# Substitutions in a minibinder against an archaeal phosphoserine phosphatase

This site on an archaeal phosphoserine phosphatase poses a problem of mixed chemistry. A strand offers backbone hydrogen bonds, nonpolar side chains lie beside it, and charged residues surround both. A binder must cover the oily surface while compensating any polar group it removes from water.

The target sequence: MAALVKLVVFDLENTLIFNEFLPELAAIVGKEAEVAAITRAGIDGQIDWENGFRARAERLRGLTQAQVLRAARQLRPVPGAKEFVDWLRAQASKVVLVTGGPREVAESALELFEADAAFSNEFHYEDGRFTGSVTVHVSPQSKGEIVRELATKWRIEKDEIVAVGDGVMDVPLLSEAGLRLAINSEGKLKDHVDFETSDFREAQRWLARQMADRPAKSGQND

The starting binder: MSDDDKKYVGIMRVISYNDDGKPVSASGEMTSDGVTLLSSDDEDLSAEEFKKLFNNPDSFRRRR

Here is the predicted structure of the unmutated complex.
Amino acid sequence: MAALVKLVVFDLENTLIFNEFLPELAAIVGKEAEVAAITRAGIDGQIDWENGFRARAERLRGLTQAQVLRAARQLRPVPGAKEFVDWLRAQASKVVLVTGGPREVAESALELFEADAAFSNEFHYEDGRFTGSVTVHVSPQSKGEIVRELATKWRIEKDEIVAVGDGVMDVPLLSEAGLRLAINSEGKLKDHVDFETSDFREAQRWLARQMADRPAKSGQND
Amino acid sequence: MSDDDKKYVGIMRVISYNDDGKPVSASGEMTSDGVTLLSSDDEDLSAEEFKKLFNNPDSFRRRR
Repeated sequence: MAALVKLVVFDLENTLIFNEFLPELAAIVGKEAEVAAITRAGIDGQIDWENGFRARAERLRGLTQAQVLRAARQLRPVPGAKEFVDWLRAQASKVVLVTGGPREVAESALELFEADAAFSNEFHYEDGRFTGSVTVHVSPQSKGEIVRELATKWRIEKDEIVAVGDGVMDVPLLSEAGLRLAINSEGKLKDHVDFETSDFREAQRWLARQMADRPAKSGQND
Repeated sequence: MSDDDKKYVGIMRVISYNDDGKPVSASGEMTSDGVTLLSSDDEDLSAEEFKKLFNNPDSFRRRR
């Protein structure tokens, strides 16, 4: 049977893992309250996502790369997430991760989930210490651009793409897929997804039904 | 050489599988024009091989 889903793209935080990486790093340097206040300002619409990200990252100046790597290797997978990804890989679907976290997180998640690719942001270091300076490769909008570009390069049709996310920042990602799944979104993605669940086994059953319900290439129609 | 027409898309980490079925980790840059190999754990992976593997979705066979 031809693979009906050729690409599955996951947001990472609160979708495949429980970690919220910038707050966790903030705890290492005692900046939890400052980082949380900037996050609240973003939620309240007082700062756009990219400027909020840069401001939060700046509060993390002085972290060693060793500290960032240690935090990045303490991923807490959502129950069932690994099994769901294993099922997709067994179907020869490409699995791609996108994250607003730094490269160290993307590399750890790539290994943990055995995904095919992971896109991330970059922290810049001098003498092994984070400068507070970042390069933003992944933002809410760029998640959609990444999917569109992958689809173009791989000649994958929108109806062969699944996107999985948890929050309104994933709407651009979801909009580029033909099947859209919300994990742990608590209703925030109403009208932007085709299915919502907190249980990856339910997600697997739903997706399997969508794959079975697609028009078959039947010899009886010849 | 002008890069004004190229749209930078992102930097990615990838895992691919060589002819022996062994995993190879590499970093690449994606633009609107294509991908460029930045680094690899496999000294035998050429930039041209990376582009061919990346541009062919069927080349992502899993080891098993």

All structures here, and all verdicts on binding, are computed rather than measured.

The binder has 64 residues, so higher numbers always denote the target. Its first strand pairs with target Ala118, its Met12 and Met30 cover Phe119, its Phe54 meets Trp154, and its tail reaches Asp116. Each trial modifies the current lead, initially this starting binder.

## Trial 1: p.Val9Arg

Per the model, binding after p.Val9Arg moves downward relative to the current lead. In the first strand, Val9 rests against target Ile146 and Glu149. Arginine may be too long and polar there, but the variant cannot be placed reliably. Val9 stays.

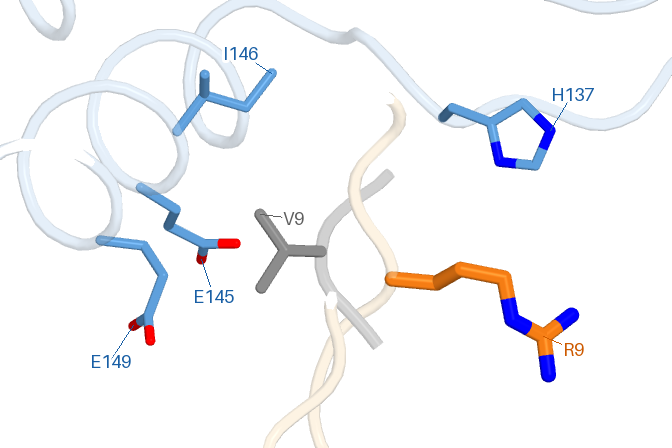
p.Val9Arg overlaid on the earlier pose, with the old side chain gray, the new one orange, and target His137, Glu145, Ile146 and Glu149 blue. Each close-up shows one of several predicted models, with close polar atoms joined by dashes; the text counts only contacts that most of the models share.

## Trial 2: p.Ile11Gln

Against the current lead, p.Ile11Gln is predicted to bind more strongly. First-strand Ile11 simply leans on target His137. Glutamine keeps that contact and adds hydrogen bonds to His137 and Arg103, suggesting that its amide suits these polar neighbors. This variant becomes the current lead.

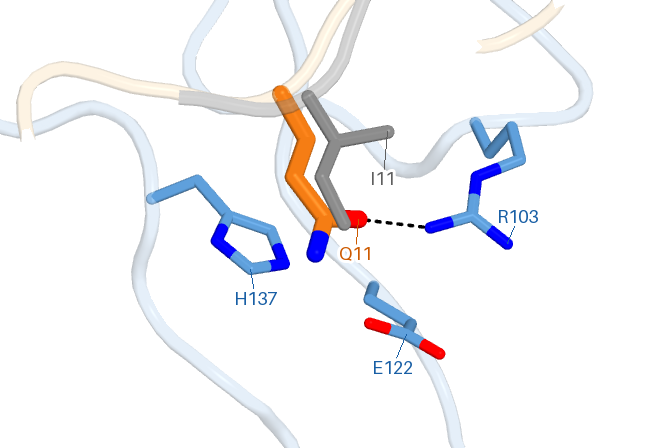
p.Ile11Gln beside target Arg103, Glu122 and His137.

## Trial 3: p.Tyr8Phe

Next to the current lead, the p.Tyr8Phe variant is expected to bind equally well. Without its hydroxyl, this loop residue loses a hydrogen bond to target His137 but still lies against it. The hydroxyl appears dispensable, though a new backbone bond between binder Gln11 and target Ser120 may compensate. Tyr8 stays.

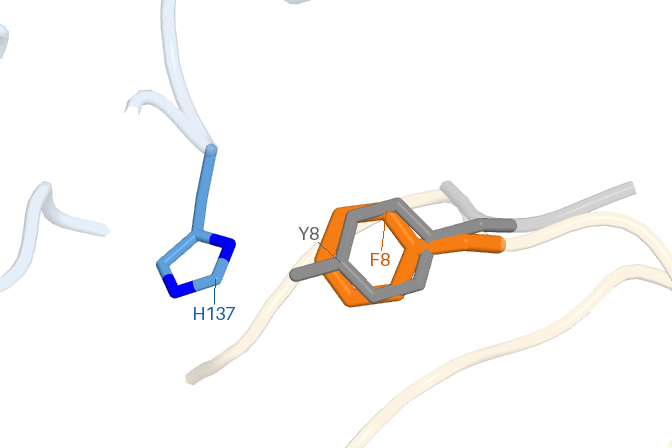
p.Tyr8Phe beside target His137.

## Trial 4: p.Met12Leu

The p.Met12Leu variant loses predicted affinity. Either side chain reaches from the first strand to target Phe119, but binder Ile15 loses its backbone hydrogen bond to Asp116. Branched leucine may fit less easily than flexible methionine, disturbing the strand. Met12 stays.

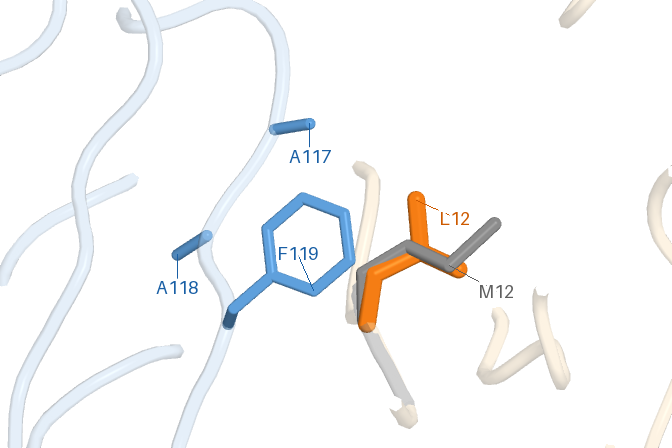
p.Met12Leu beside target Ala117, Ala118 and Phe119.

## Trial 5: p.Val9Arg

Under p.Val9Arg, now alongside Gln11, modelled binding is worse. Arginine gives up valine's contacts with target Ile146 and Glu149 and only grazes His137. Despite nearby glutamates, no salt bridge forms, so the charge apparently buys nothing. Val9 is kept.

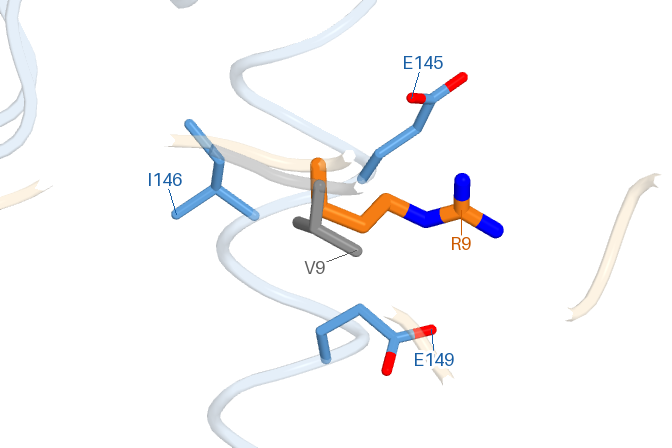
p.Val9Arg beside target Glu145, Ile146 and Glu149.

## Trial 6: p.Gln11Leu, p.Met30Val and p.Thr31Gln

Carrying these substitutions, the binder is greatly impaired in predicted binding, and no trustworthy placement emerges. Leucine cannot make Gln11's side-chain hydrogen bonds. In the second strand, valine probably lacks Met30's reach across target Phe119, Ile146 and Leu150, while Thr31 had bonded to Lys153 through its backbone. No single substitution can be blamed, and none is kept.

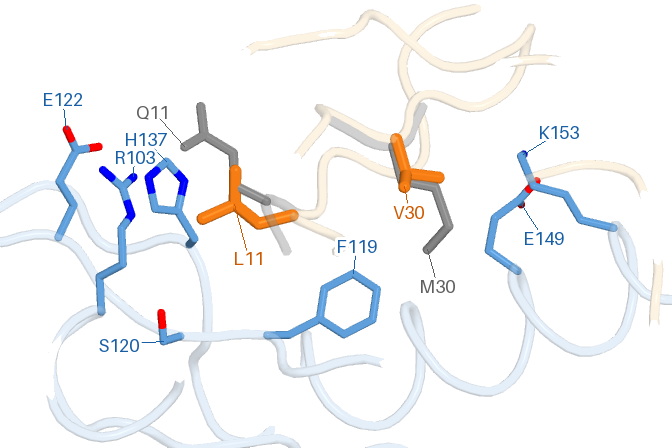
p.Gln11Leu and p.Met30Val overlaid on the earlier pose, near target Arg103, Phe119, His137 and Lys153.

## Trial 7: p.Gln11Ile, p.Arg13His and p.Ser16Phe

Per the model, binding after these first-strand substitutions moves upward. His13 gives up arginine's salt bridge to target Glu107 but keeps the backbone pairing with Ala118, contacts Arg103 and hydrogen bonds to Ser120. A mostly neutral ring may sit more comfortably beside positive Arg103.

Ile11 forfeits glutamine's hydrogen bonds, and position 16 has no lasting target contact before or after. Since glutamine earlier outranked isoleucine, the gain probably comes from His13, Phe16 or the combination. All three substitutions pass into the current lead.

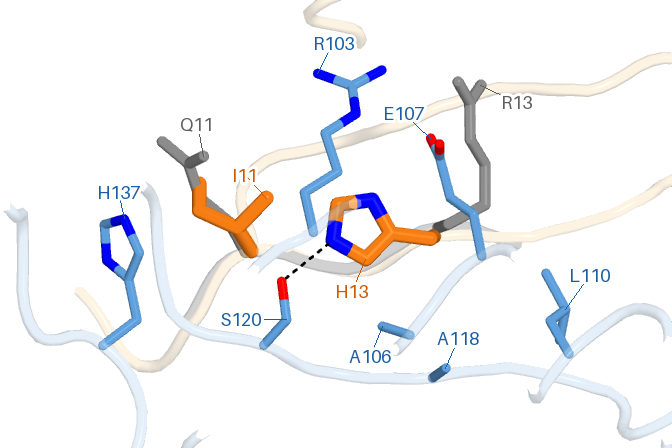
p.Arg13His and p.Gln11Ile beside target Arg103, Glu107, Ala118, Ser120 and His137.

## Trial 8: p.Val35Trp

Compared with the current lead, p.Val35Trp is equivalent in computed binding. Third-strand Val35 touches target Lys153, and tryptophan also reaches Leu150. Binder Phe54 loses those same partners, so the larger ring seems merely to redistribute the packing. Val35 stays.

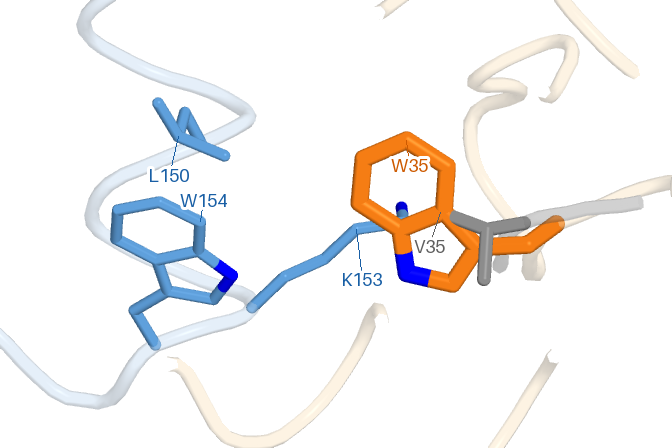
p.Val35Trp beside target Leu150, Lys153 and Trp154.

## Trial 9: p.Arg61Glu

Next to the current lead, the p.Arg61Glu variant is predicted to bind worse. In the tail, Arg61 forms a salt bridge with target Asp116 and hydrogen bonds to the backbone of Arg89 and Ser93. Glutamate finds no steady partner, plausibly because it cannot donate those bonds and repels Asp116. Arg61 stays.

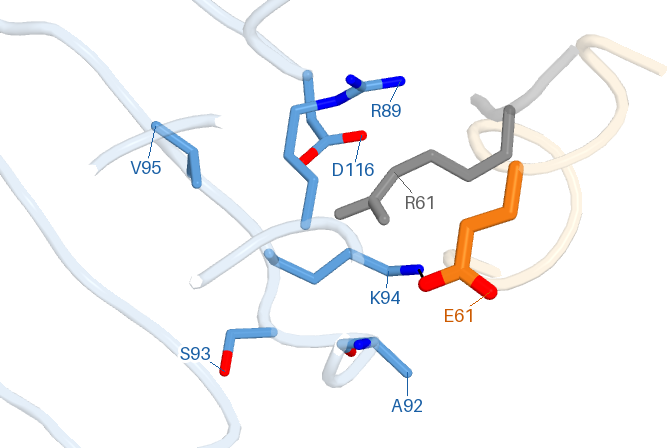
p.Arg61Glu beside target Arg89, Ser93 and Asp116.

## Trial 10: p.Val14Lys

The p.Val14Lys variant loses modelled affinity. First-strand Val14 sits against target Ala117, whereas lysine hydrogen bonds to the backbone of Asp116. That bond, made by a long flexible side chain, apparently fails to repay the lost nonpolar contact. Val14 remains.

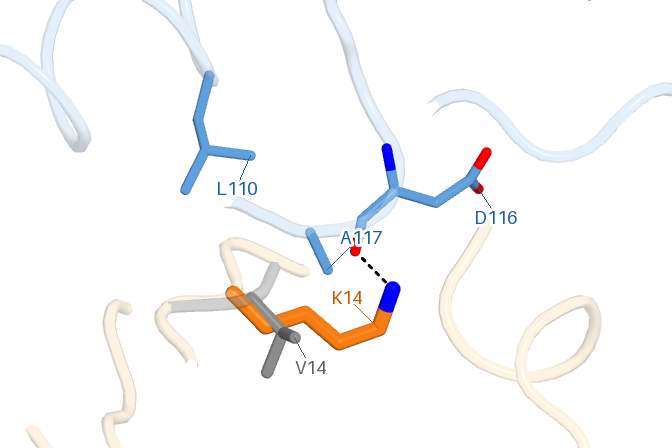
p.Val14Lys beside target Leu110, Asp116 and Ala117.

## Trial 11: p.Leu53Tyr

Under p.Leu53Tyr, predicted binding is better. Neither residue at this helix position contacts the target consistently, so the contacts do not explain the gain. Tyr53 joins the current lead.

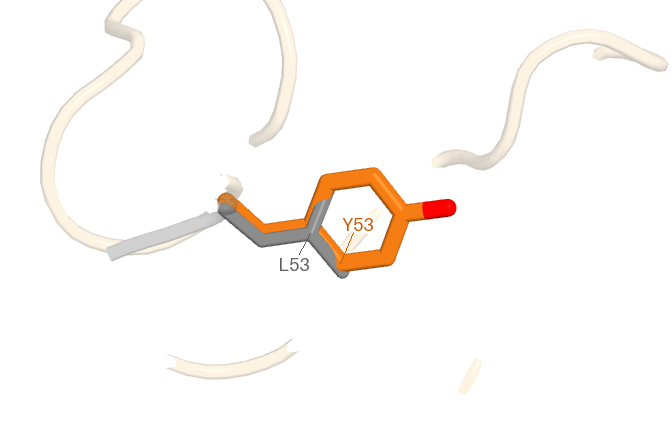
p.Leu53Tyr, with no target residue near enough to draw.

## Trial 12: p.Gly10Met

Carrying p.Gly10Met, the binder is severely impaired in computed binding. First-strand Gly10 only brushes target Phe119. Methionine reaches Glu145, Ile146 and Glu149, but the binder shifts, separating its Tyr8 from His137 and its Val9 from Ile146. The original pose probably has no room for so large a side chain. Gly10 stays.

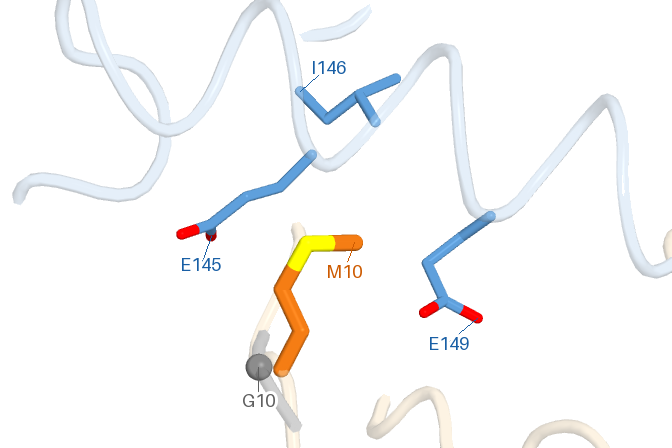
p.Gly10Met near target Glu145, Ile146 and Glu149, with the old binder overlaid on the new pose.

## Trial 13: p.Tyr8Arg, p.Val14Ala and p.Arg61Glu

Per the model, binding after these substitutions moves downward. Arg8 loses tyrosine's hold on target His137, Ala14 still touches Ala117, and Glu61 trades arginine's network for a salt bridge to Lys94. The charge reversal, unfavorable alone, probably contributes, but the shares are unresolved. The current lead stands.

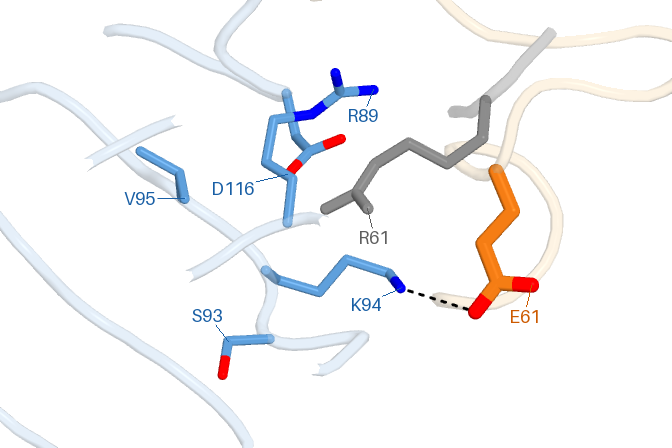
p.Arg61Glu beside target Arg89, Lys94 and Asp116.

## Trial 14: p.Thr31Val

Against the current lead, p.Thr31Val gives weaker predicted binding. A methyl replaces a hydroxyl in the second strand, yet the backbone hydrogen bond to target Lys153 survives. Local contacts leave the loss unexplained, although neighboring Met30 slips off target Ile146. Thr31 stays.

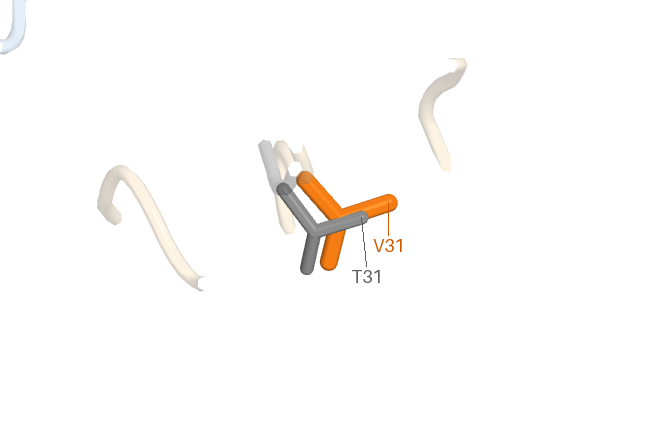
p.Thr31Val, with no target residue near enough to draw.

## Trial 15: p.Lys7Tyr

Next to the current lead, the p.Lys7Tyr variant binds equally well in the model. Loop residue Lys7 lies near the like charge of target Arg148, while tyrosine touches and hydrogen bonds to Glu149. Binder Met30 loses its own Glu149 contact, perhaps cancelling the benefit. Lys7 remains.

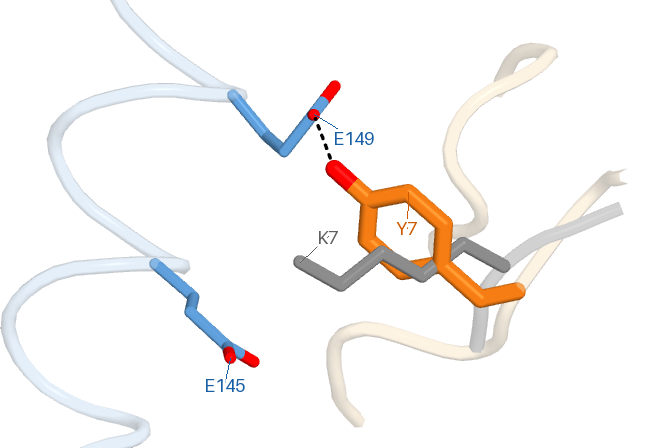
p.Lys7Tyr beside target Glu145 and Glu149.

## Trial 16: p.His13Tyr, p.Val35Met and p.Phe54Tyr

This variant loses predicted affinity. Tyr13 lacks histidine's hydrogen bond to target Ser120, Met35 scarcely reaches Lys153, and Tyr54 loses Leu150 while retaining Trp154. Each larger side chain may fit less well, but their effects cannot be separated. None is carried forward.

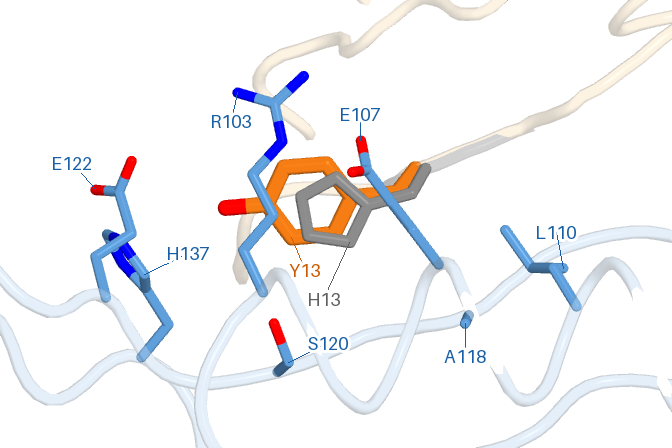
p.His13Tyr beside target Arg103, Glu107, Ala118 and Ser120.

## Trial 17: p.Val14Leu, p.Met30Phe and p.Arg61Leu

Under these substitutions, computed binding is far worse. Leu14 still meets target Ala117, the more rigid Phe30 misses Ile146, and Leu61 exchanges arginine's polar network for a glancing contact with Ala92. Losses in separate regions may add up. The current lead stands.

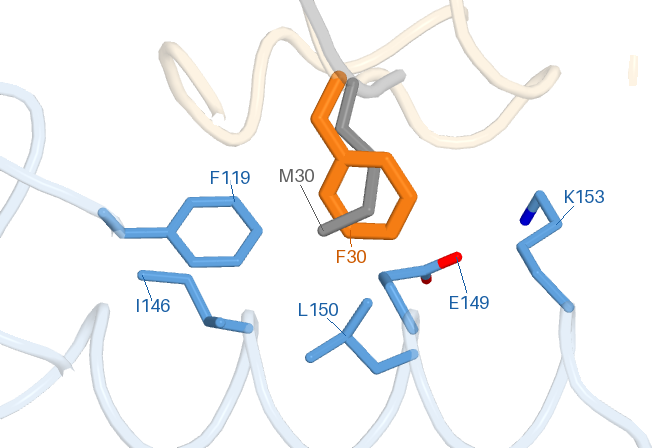
p.Met30Phe beside target Phe119, Ile146, Leu150 and Lys153.

## Trial 18: p.Lys7Val, p.Phe54Pro and p.Arg61His

Carrying these substitutions, the binder is greatly impaired in modelled binding. Its position is too uncertain to assign contacts. Proline removes the ring that met target Trp154 and may distort the helix, histidine may fall short of Asp116, and valine removes a loop charge. Their separate effects are unknown, and none is kept.

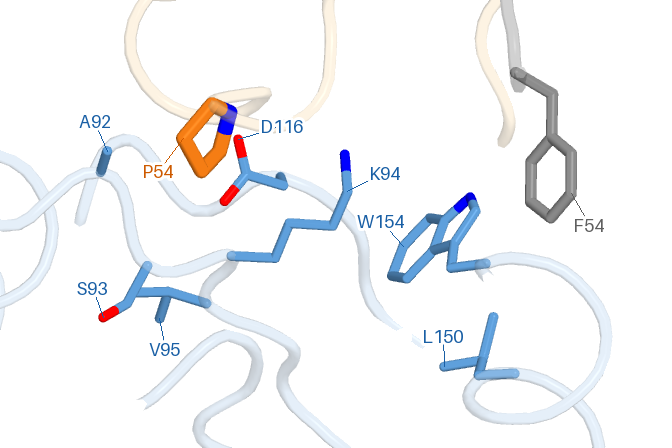
p.Phe54Pro overlaid on the earlier pose, near target Lys94, Asp116, Leu150 and Trp154.

## The highest-ranked design

The variant from trial 11 ranks highest, with predicted binding far better than the start. It carries p.Arg13His, p.Ser16Phe and p.Leu53Tyr, position 11 having returned to isoleucine.

Its sequence: MSDDDKKYVGIMHVIFYNDDGKPVSASGEMTSDGVTLLSSDDEDLSAEEFKKYFNNPDSFRRRR

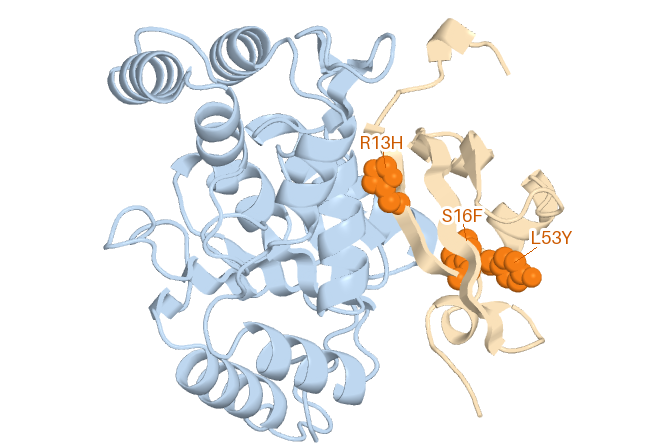
The final complex, with the target pale blue, the binder pale orange and side chains that differ from the start as orange spheres.

## What this target wants from a binder

The predictions favor a binder strand paired with target Ala118, bearing compact nonpolar Val9 and Val14, tiny Gly10 and flexible Met12. His13, facing target Arg103 and Ser120, is favored as part of a combination with Ile11 and Phe16. Alongside Arg13, glutamine outranks isoleucine at position 11.

Beyond that strand, they favor Met30 and Phe54 over the target's nonpolar patch, though both are varied only in combinations, and a positive hydrogen bond donor, Arg61, near target Asp116. Thr31 and Tyr53 are preferred for reasons the contacts leave open, while binder positions 7, 8 and 35 tolerate the aromatic replacements tried.

The predictions argue against long charged side chains at binder positions 9 and 14, bulk at 10, leucine at 12, valine at 31 and charge reversal at 61. Added contacts need not improve predicted binding when they displace existing ones.